# Side-chain changes in a nanobody against an Actinospica RelE/ParE family toxin

Target, a type II toxin-antitoxin system RelE/ParE family toxin from Actinospica (possibly one domain of it): MPRHKDKETDEEQRRTYWIDWKPAAIDAATLLYREDKLGAQLVLTAVYELGDNPRPGNSANLGRGGLRRLLLGYYRVLYKVSEKNATVTVIMVAKAPHPQ

Starting nanobody (VHH): QVQLVESGGGLVQAGGSLRLSCTASGRTSSIGTIAWFRQAPGKERDRVSAIDWSSGSTWYHDSVKGRFTISRDNAKNTVYLQMNSLKPEDTAVYYCAANPPGRARSLTFLDYWGQGTQVTVSS

Backbone model:
Amino acid sequence: MPRHKDKETDEEQRRTYWIDWKPAAIDAATLLYREDKLGAQLVLTAVYELGDNPRPGNSANLGRGGLRRLLLGYYRVLYKVSEKNATVTVIMVAKAPHPQ
Amino acid sequence: QVQLVESGGGLVQAGGSLRLSCTASGRTSSIGTIAWFRQAPGKERDRVSAIDWSSGSTWYHDSVKGRFTISRDNAKNTVYLQMNSLKPEDTAVYYCAANPPGRARSLTFLDYWGQGTQVTVSS
């Protein structure tokens, strides 16, 4: 999602975030890289971009605790945003049988 | 292509302090993030702290916040980990690791690793 807005509130949310990964997500990304390298590269690129924009337009809020889901064609990335720690933590990476 | 050498480990009593150094050599333009990891006996290696080379932004594991401070000296291609108020559970081999700029601020999938330096905290 482009960081647009003519309000100062949006501009003050330009902080950057560290990218962390839960062990299960590491395993999933590693397996994806071996079996679908281009998909893994797409996922990794999108995940690292979360460091500059943790709530892009192709991501949905899944309720409380900062939990969100990133949608990338066939791929789903479950992650959490911690404002306290300025950290995005990838919880799960999955490849769906159908796009979106 | 990038080599990382840790130093500064040793034996220290609980409550004491140590400063670890990580010096990078080789193609240092290939560094985006430098991070410290540690591995205690029988445990998996875990992230401790990290610093983004270009911005100086820092990250700390909750277990070390307020006690450990990471800093950099770009002129020396060196990152420091100042460890204060050390506890026996900080005993581990400490590793320096690095990522290229395209994966800056990442705490995972690090490409370059040092050999490690032992830190032992006695009670």

The site combined a strand of the target, from Trp18 to Trp21, with the preceding loop and nearby helical residues, including Ile26, Leu44, Tyr48 and Asp52. The binder's CDR1 and CDR2 gathered around Trp18, and its framework Arg47 formed a salt bridge with Asp20. CDR3 hydrogen-bonded to the strand's backbone and reached over to the helices.

All structures and outcomes here were predicted by a model, and none was checked at the bench. Numbering is sequential along each chain, with no antibody scheme applied. Each candidate was built on and compared with the baseline, meaning the best design up to that point.

## Candidate 1: P100N

Per the model, P100N probably enhanced recognition of the target. Neither proline nor asparagine at this CDR3 position made a steady target contact, so the interface offered no explanation. Removing proline's ring may have let the loop settle more comfortably. Asn100 was carried forward.

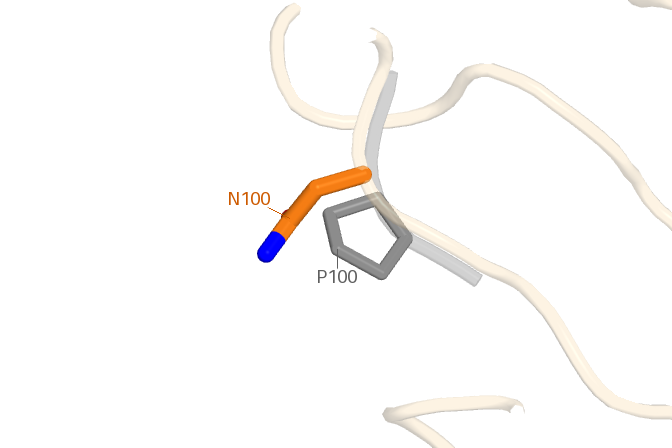
P100N, with no target residue near enough to draw; close-ups show old side chains in gray, new ones in orange and target residues in blue. Only one of the repeated predictions is pictured each time, with dashes for its possible hydrogen bonds; some don't hold up in repeat predictions, and the text doesn't count them.

## Candidate 2: T58I, S106A and F109W

As for T58I, S106A and F109W, the binder ended up with far worse predicted binding, and the model could not place it reliably. In the baseline, Thr58 in CDR2 had made a backbone hydrogen bond to the target's Trp18. In CDR3, Ser106 had hydrogen-bonded to Tyr48, and Phe109 had rested against Trp21, Ile26 and Leu44.

Alanine lacks serine's hydroxyl, and tryptophan needs more room than phenylalanine. Either could have hurt, but the changes were not separated, and all were dropped.

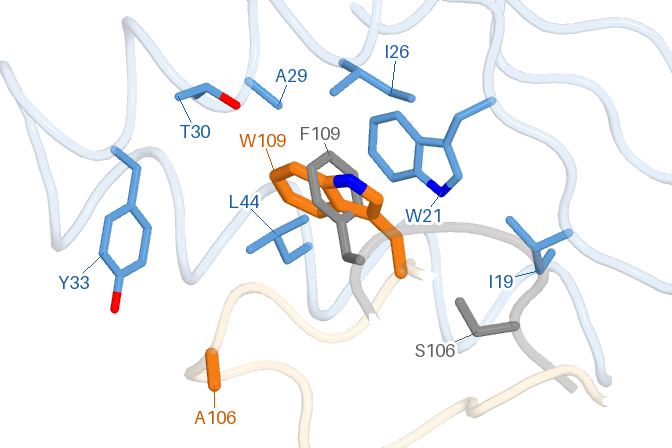
F109W and S106A, with target residues including Trp21, Ile26 and Leu44.

## Candidate 3: D52I

With D52I, the binder's engagement with the target was predicted to be severely impaired. Its Asp52, in CDR2, had lain against the target's Trp18, whereas the isoleucine version found no convincing binding mode. A hydrophobic residue might seem a natural partner for tryptophan, but the aspartate's charge or compact shape may have helped organize the binder's loops. Asp52 stayed.

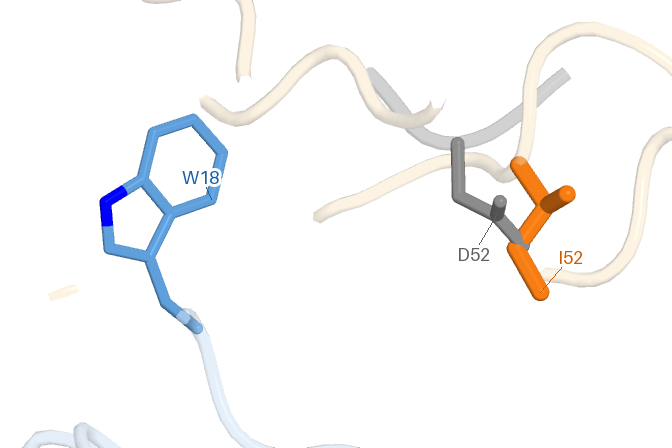
The binder's D52I beside the target's Trp18.

## Candidate 4: L107I

L107I was worth a look because it greatly impaired predicted binding. Leu107 in CDR3 had packed against the target's Trp18, Ile19 and Asp20. Isoleucine kept the backbone hydrogen bond with Ile19 but no longer packed against that residue.

Nearby, the binder's Arg105 traded its hydrogen bond to the Tyr17 backbone for one to Thr16. Phe109 lost Leu44, while Thr108 gained a bond to the Trp21 backbone. Isoleucine branches closer to the main chain than leucine, which may have disturbed how CDR3 lay along the strand. The baseline kept leucine.

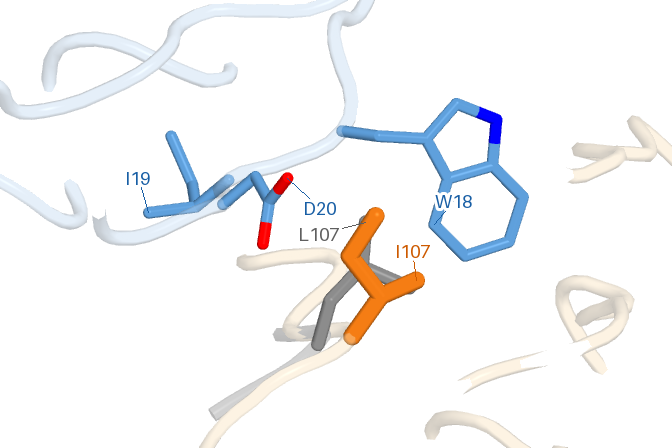
L107I with the target's Trp18, Ile19 and Asp20.

## Candidate 5: T33A, G102L and R103S

For T33A, G102L and R103S together, the forecast was that binding worsened sharply. Alanine at CDR1 position 33 still touched the target's Trp18, and leucine at CDR3 position 102 only grazed Tyr48, as glycine had. The clearest difference was at 103, where arginine had leaned on Tyr48 and serine made no lasting contact. Serine was plausibly too short, although the other changes could have contributed. None was kept.

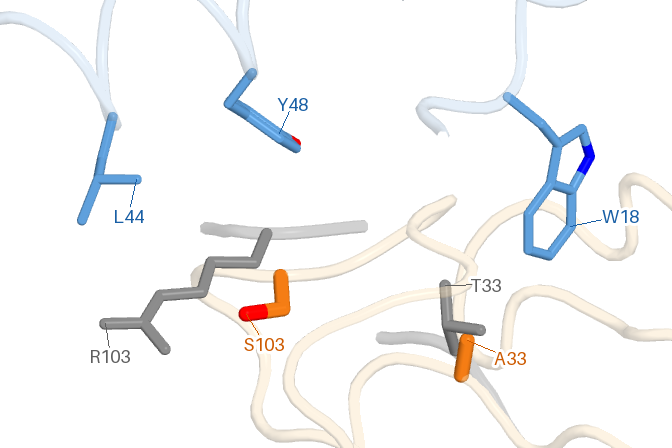
R103S and T33A with the target's Trp18, Leu44 and Tyr48.

## Candidate 6: T33V, G56D and R103Y

When T33V, G56D and R103Y were modeled, the complex was stabilized. Val33 packed against the target's Trp18 as threonine had, with a methyl replacing the hydroxyl. Position 56 in CDR2 made no steady target contact before or after. Tyr103 kept arginine's contact with Tyr48 and also reached Leu44, a sensible fit for an aromatic ring on a largely hydrophobic patch.

Elsewhere, the binder's Thr108 gained a hydrogen bond to the Trp21 backbone, while Leu107 lost its packing against Ile19 and Phe109 lost Leu44. This candidate could not show which change helped, and all three entered the baseline.

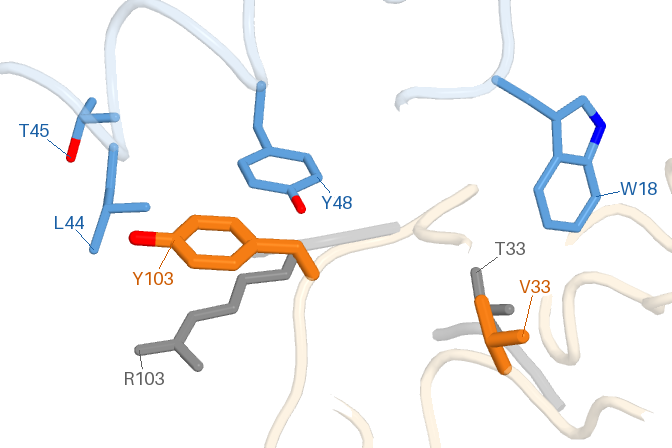
R103Y and T33V with the target's Trp18, Leu44, Thr45 and Tyr48.

## Candidate 7: V33T, G102E and L110F

According to the model, V33T, G102E and L110F probably impaired recognition. The restored Thr33 still met the target's Trp18. In CDR3, Glu102 brushed Tyr48 where glycine had made no steady contact, and position 110 stayed off the target.

The losses appeared at unchanged positions: Tyr103 came away from the target's Leu44 and Tyr48, and Ser106 lost its hydrogen bond to Tyr48. That suggested a disturbed CDR3, without identifying the cause. The baseline stood.

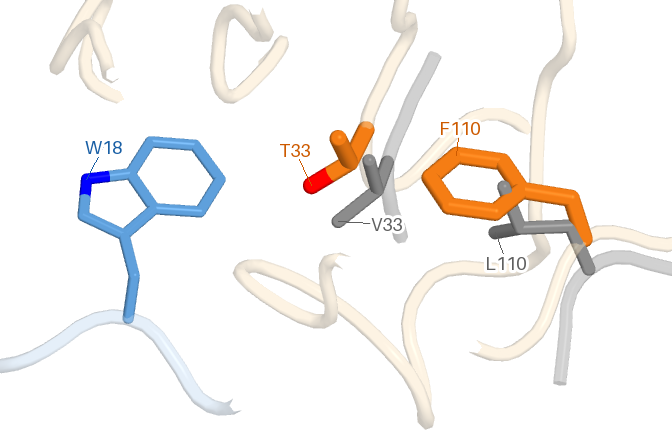
V33T and L110F, shown with the target's Trp18.

## Candidate 8: A104S

As for A104S, the binder ended up binding better in the prediction. Alanine and serine at this CDR3 position both only skimmed the target's Tyr48. Elsewhere, the binder's Ser57 gained packing against Trp18, and Tyr103 lost Leu44. These shifts did not clearly explain the gain, though a small polar residue may have suited the loop. Ser104 joined the baseline.

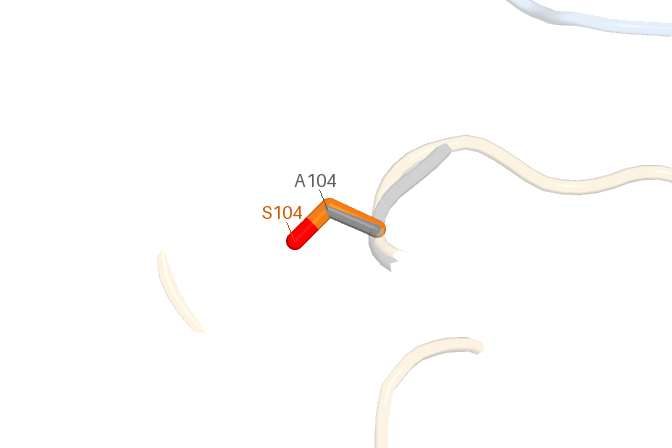
A104S, with no target residue close enough to be shown.

## Candidate 9: Y103W

Once the binder took on Y103W, its engagement with the target was expected to be heavily impaired. Tyrosine had rested on the target's Tyr48, and tryptophan touched both Tyr48 and Leu44, so the contacts did not account for the result. The larger ring may have fitted awkwardly despite covering more surface. Tyr103 remained.

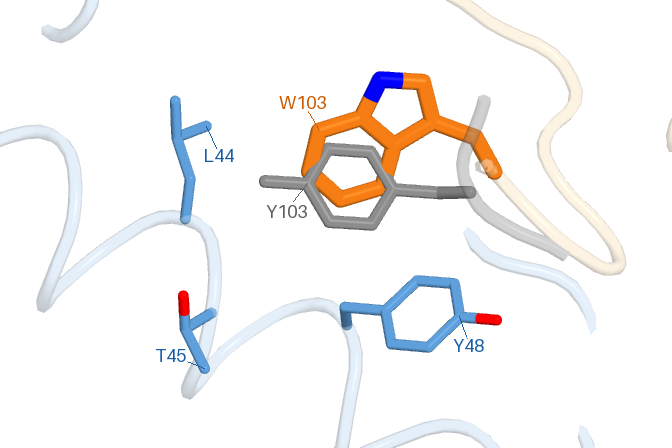
Y103W with the target's Leu44, Thr45 and Tyr48.

## Candidate 10: Y103F

Y103F deserved a look because it strongly weakened modeled binding. Phenylalanine differs from tyrosine only in lacking the hydroxyl, yet it lost steady contact with the target, including Tyr48. The hydroxyl may have helped position the ring, although no hydrogen bond from it to the target was seen. The change was discarded.

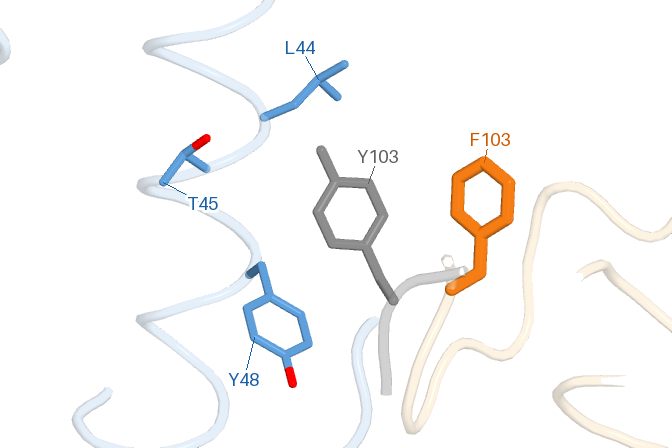
Y103F beside the target's Leu44, Thr45 and Tyr48.

## Candidate 11: S57W, W59L and L107R

With S57W, W59L and L107R, predicted binding worsened greatly, and the binder docked differently. All three original residues had contacted the target's Trp18, with Trp59 also hydrogen-bonding to Thr87 and Leu107 to the Ile19 backbone.

In the new pose, Trp57 met the target's Asn58 and Leu72, Leu59 met Thr45 and Ala46, and Arg107 contacted Glu35 and Tyr75. Altering size and charge around Trp18 all at once probably dismantled its binding surface. None of the changes was adopted.

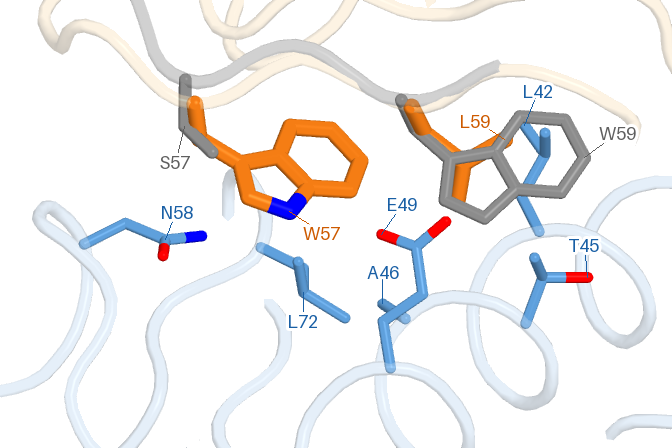
W59L and S57W, with the old binder laid onto the new pose, near the target's Thr45, Ala46, Asn58 and Leu72.

## Candidate 12: A50S, S57A and Y103F

When A50S, S57A and Y103F were modeled, the complex was badly destabilized, and no dependable pose emerged. In CDR2, Ala50 had touched the target's Trp18, and Ser57 had hydrogen-bonded to it through a contact that an alanine side chain could not make. Tyr103 had lain against Tyr48. Since Y103F alone had already fared badly, the cost of the CDR2 changes remained unknown. The baseline was retained.

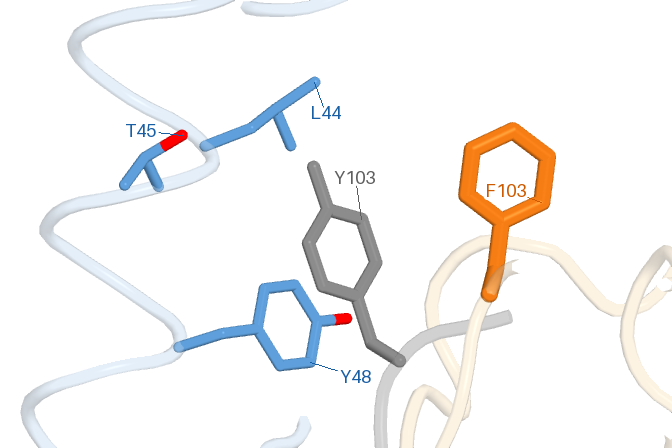
Y103F, with the variant laid onto the earlier design's pose, near the target's Leu44, Thr45 and Tyr48.

## Candidate 13: S104P, R105K and T108I

Per the model, S104P, R105K and T108I probably did serious harm to recognition. Pro104 packed against the target's Tyr48 more fully than serine had. Lys105 still ran along Thr16 to Ile19, but lacked arginine's salt bridge with the target's Asp52 and its hydrogen bond to the Tyr17 backbone. Ile108 kept threonine's packing against Trp21 and Ile26 but lost its hydrogen bonds to Asp20 and the Trp21 backbone.

The binder's Leu107 regained Ile19, while Arg47, Ser57 and Thr58 each lost contact of some kind along the strand. The added packing apparently could not replace the polar interactions. All three changes were dropped.

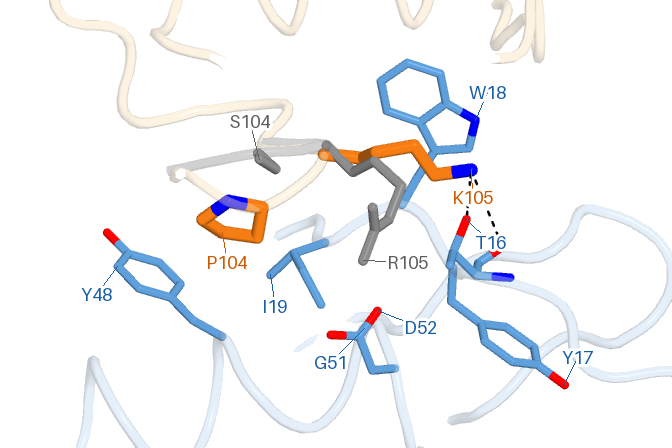
R105K and S104P with target residues including Thr16, Tyr17, Trp18, Tyr48 and Asp52.

## Candidate 14: D52H, S104T and R105K

As for D52H, S104T and R105K, the binder ended up with much poorer computed binding and a shifted pose. Its residue 52 left the target's Trp18 for Tyr48 and Asp52. Thr104 made no steady contact, and Lys105 abandoned arginine's network, only glancing off the target's Tyr33. The binder's Ser106 also lost Tyr48, and Ser57 stopped packing against Trp18.

Changing the binder's Asp52 or Arg105 had gone badly before, but neither could be singled out here. The baseline was unchanged.

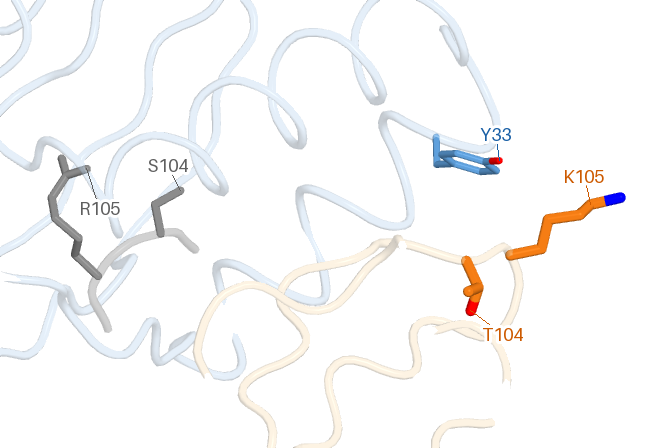
R105K and S104T, with the old binder laid onto the new pose, shown with the target's Tyr33.

## Candidate 15: L107I

When the updated baseline took on L107I, its engagement was predicted to be greatly impaired. This time leucine and isoleucine made the same contacts, packing against the target's Trp18 and Asp20 and bonding to the Ile19 backbone. Lost Ile19 packing therefore could not explain both tests.

The binder's Arg105 again swapped its Tyr17 backbone bond for one to Thr16, while Arg47 and Ser57 lost packing against Asp20 and Trp18, respectively. The repeated swap supported the idea that isoleucine's branching disturbed the loop. Leu107 stayed.

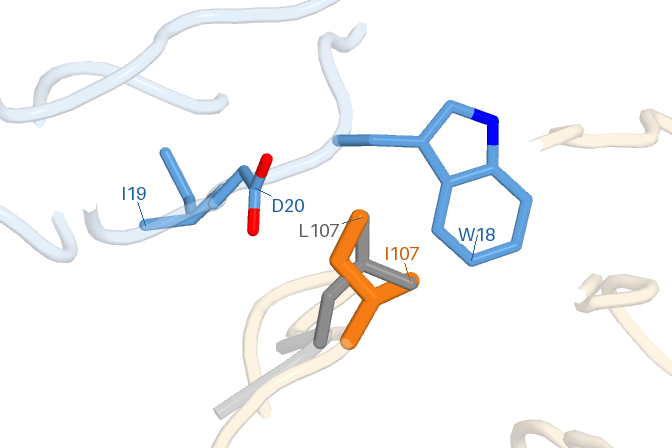
L107I alongside the target's Trp18, Ile19 and Asp20.

## Candidate 16: Y103R

The reversion Y103R was informative because it sharply reduced predicted binding. Arginine still lay against the target's Tyr48, and the binder's Leu107 and Phe109 regained Ile19 and Leu44. However, Arg105 again exchanged its Tyr17 bond for one to Thr16, and Arg47 and Ser57 lost packing on the strand.

Tyrosine may have held CDR3 in a better arrangement than flexible arginine did. This single change suggested that R103Y had contributed to the gain in candidate 6, and Tyr103 was kept.

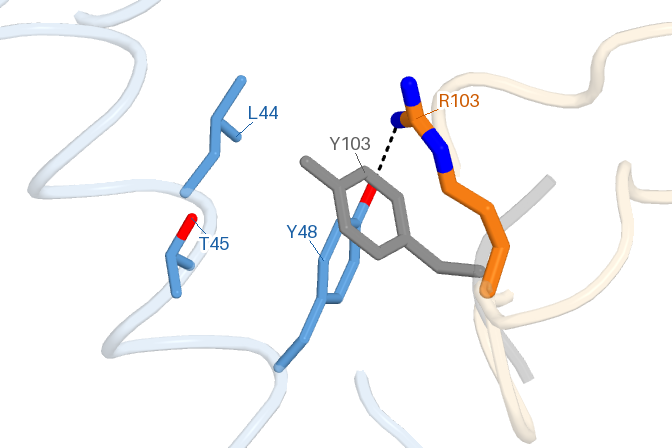
Y103R with the target's Leu44, Thr45 and Tyr48.

## The resulting design

The best design overall was candidate 8, carrying T33V, G56D, P100N, R103Y and A104S. Its predicted binding was far better than the starting nanobody's, and its interface was modeled with confidence.

Final sequence: QVQLVESGGGLVQAGGSLRLSCTASGRTSSIGVIAWFRQAPGKERDRVSAIDWSSDSTWYHDSVKGRFTISRDNAKNTVYLQMNSLKPEDTAVYYCAANNPGYSRSLTFLDYWGQGTQVTVSS

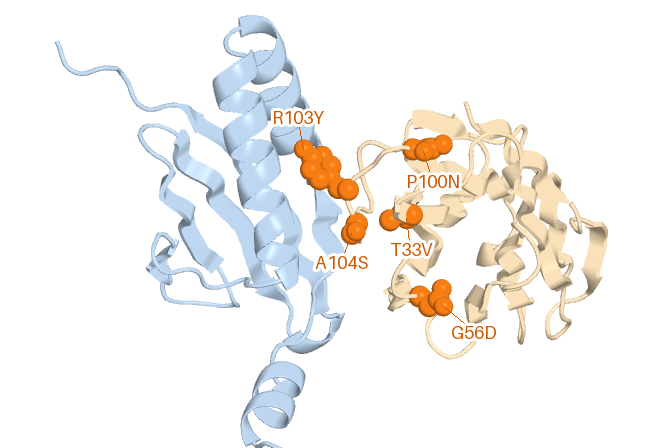
The whole final complex, with the target in pale blue, the binder in pale orange and side chains that differ from the start as orange spheres.

## What this target wants from a binder

The predictions favored a close fit around the target's Trp18, supplied by the binder's Val33, Ala50, Asp52, Ser57, Thr58 and Trp59. At its edges, Arg47 paired with the target's Asp20, and Lys65 hydrogen-bonded to Asn85.

Along the strand, they favored unaltered backbone pairing with Ile19 through Arg105 and Leu107. Arginine also reached the target's Asp52, and Thr108 combined hydrogen bonding with packing beside Phe109 at Trp21. Against Tyr48, the preferred partners were Ser106 and specifically tyrosine at 103. Asn100 and Ser104 helped with little or no direct contact.

The changes to avoid, by these predictions, were isoleucine at binder position 52 or 107 and tryptophan, phenylalanine or arginine at 103. Lysine at 105 and the loss of hydroxyls at 57, 106 or 108 were suspect, though tested only in combinations. Neither extra packing nor a conservative substitution was a reliable route to better predicted binding.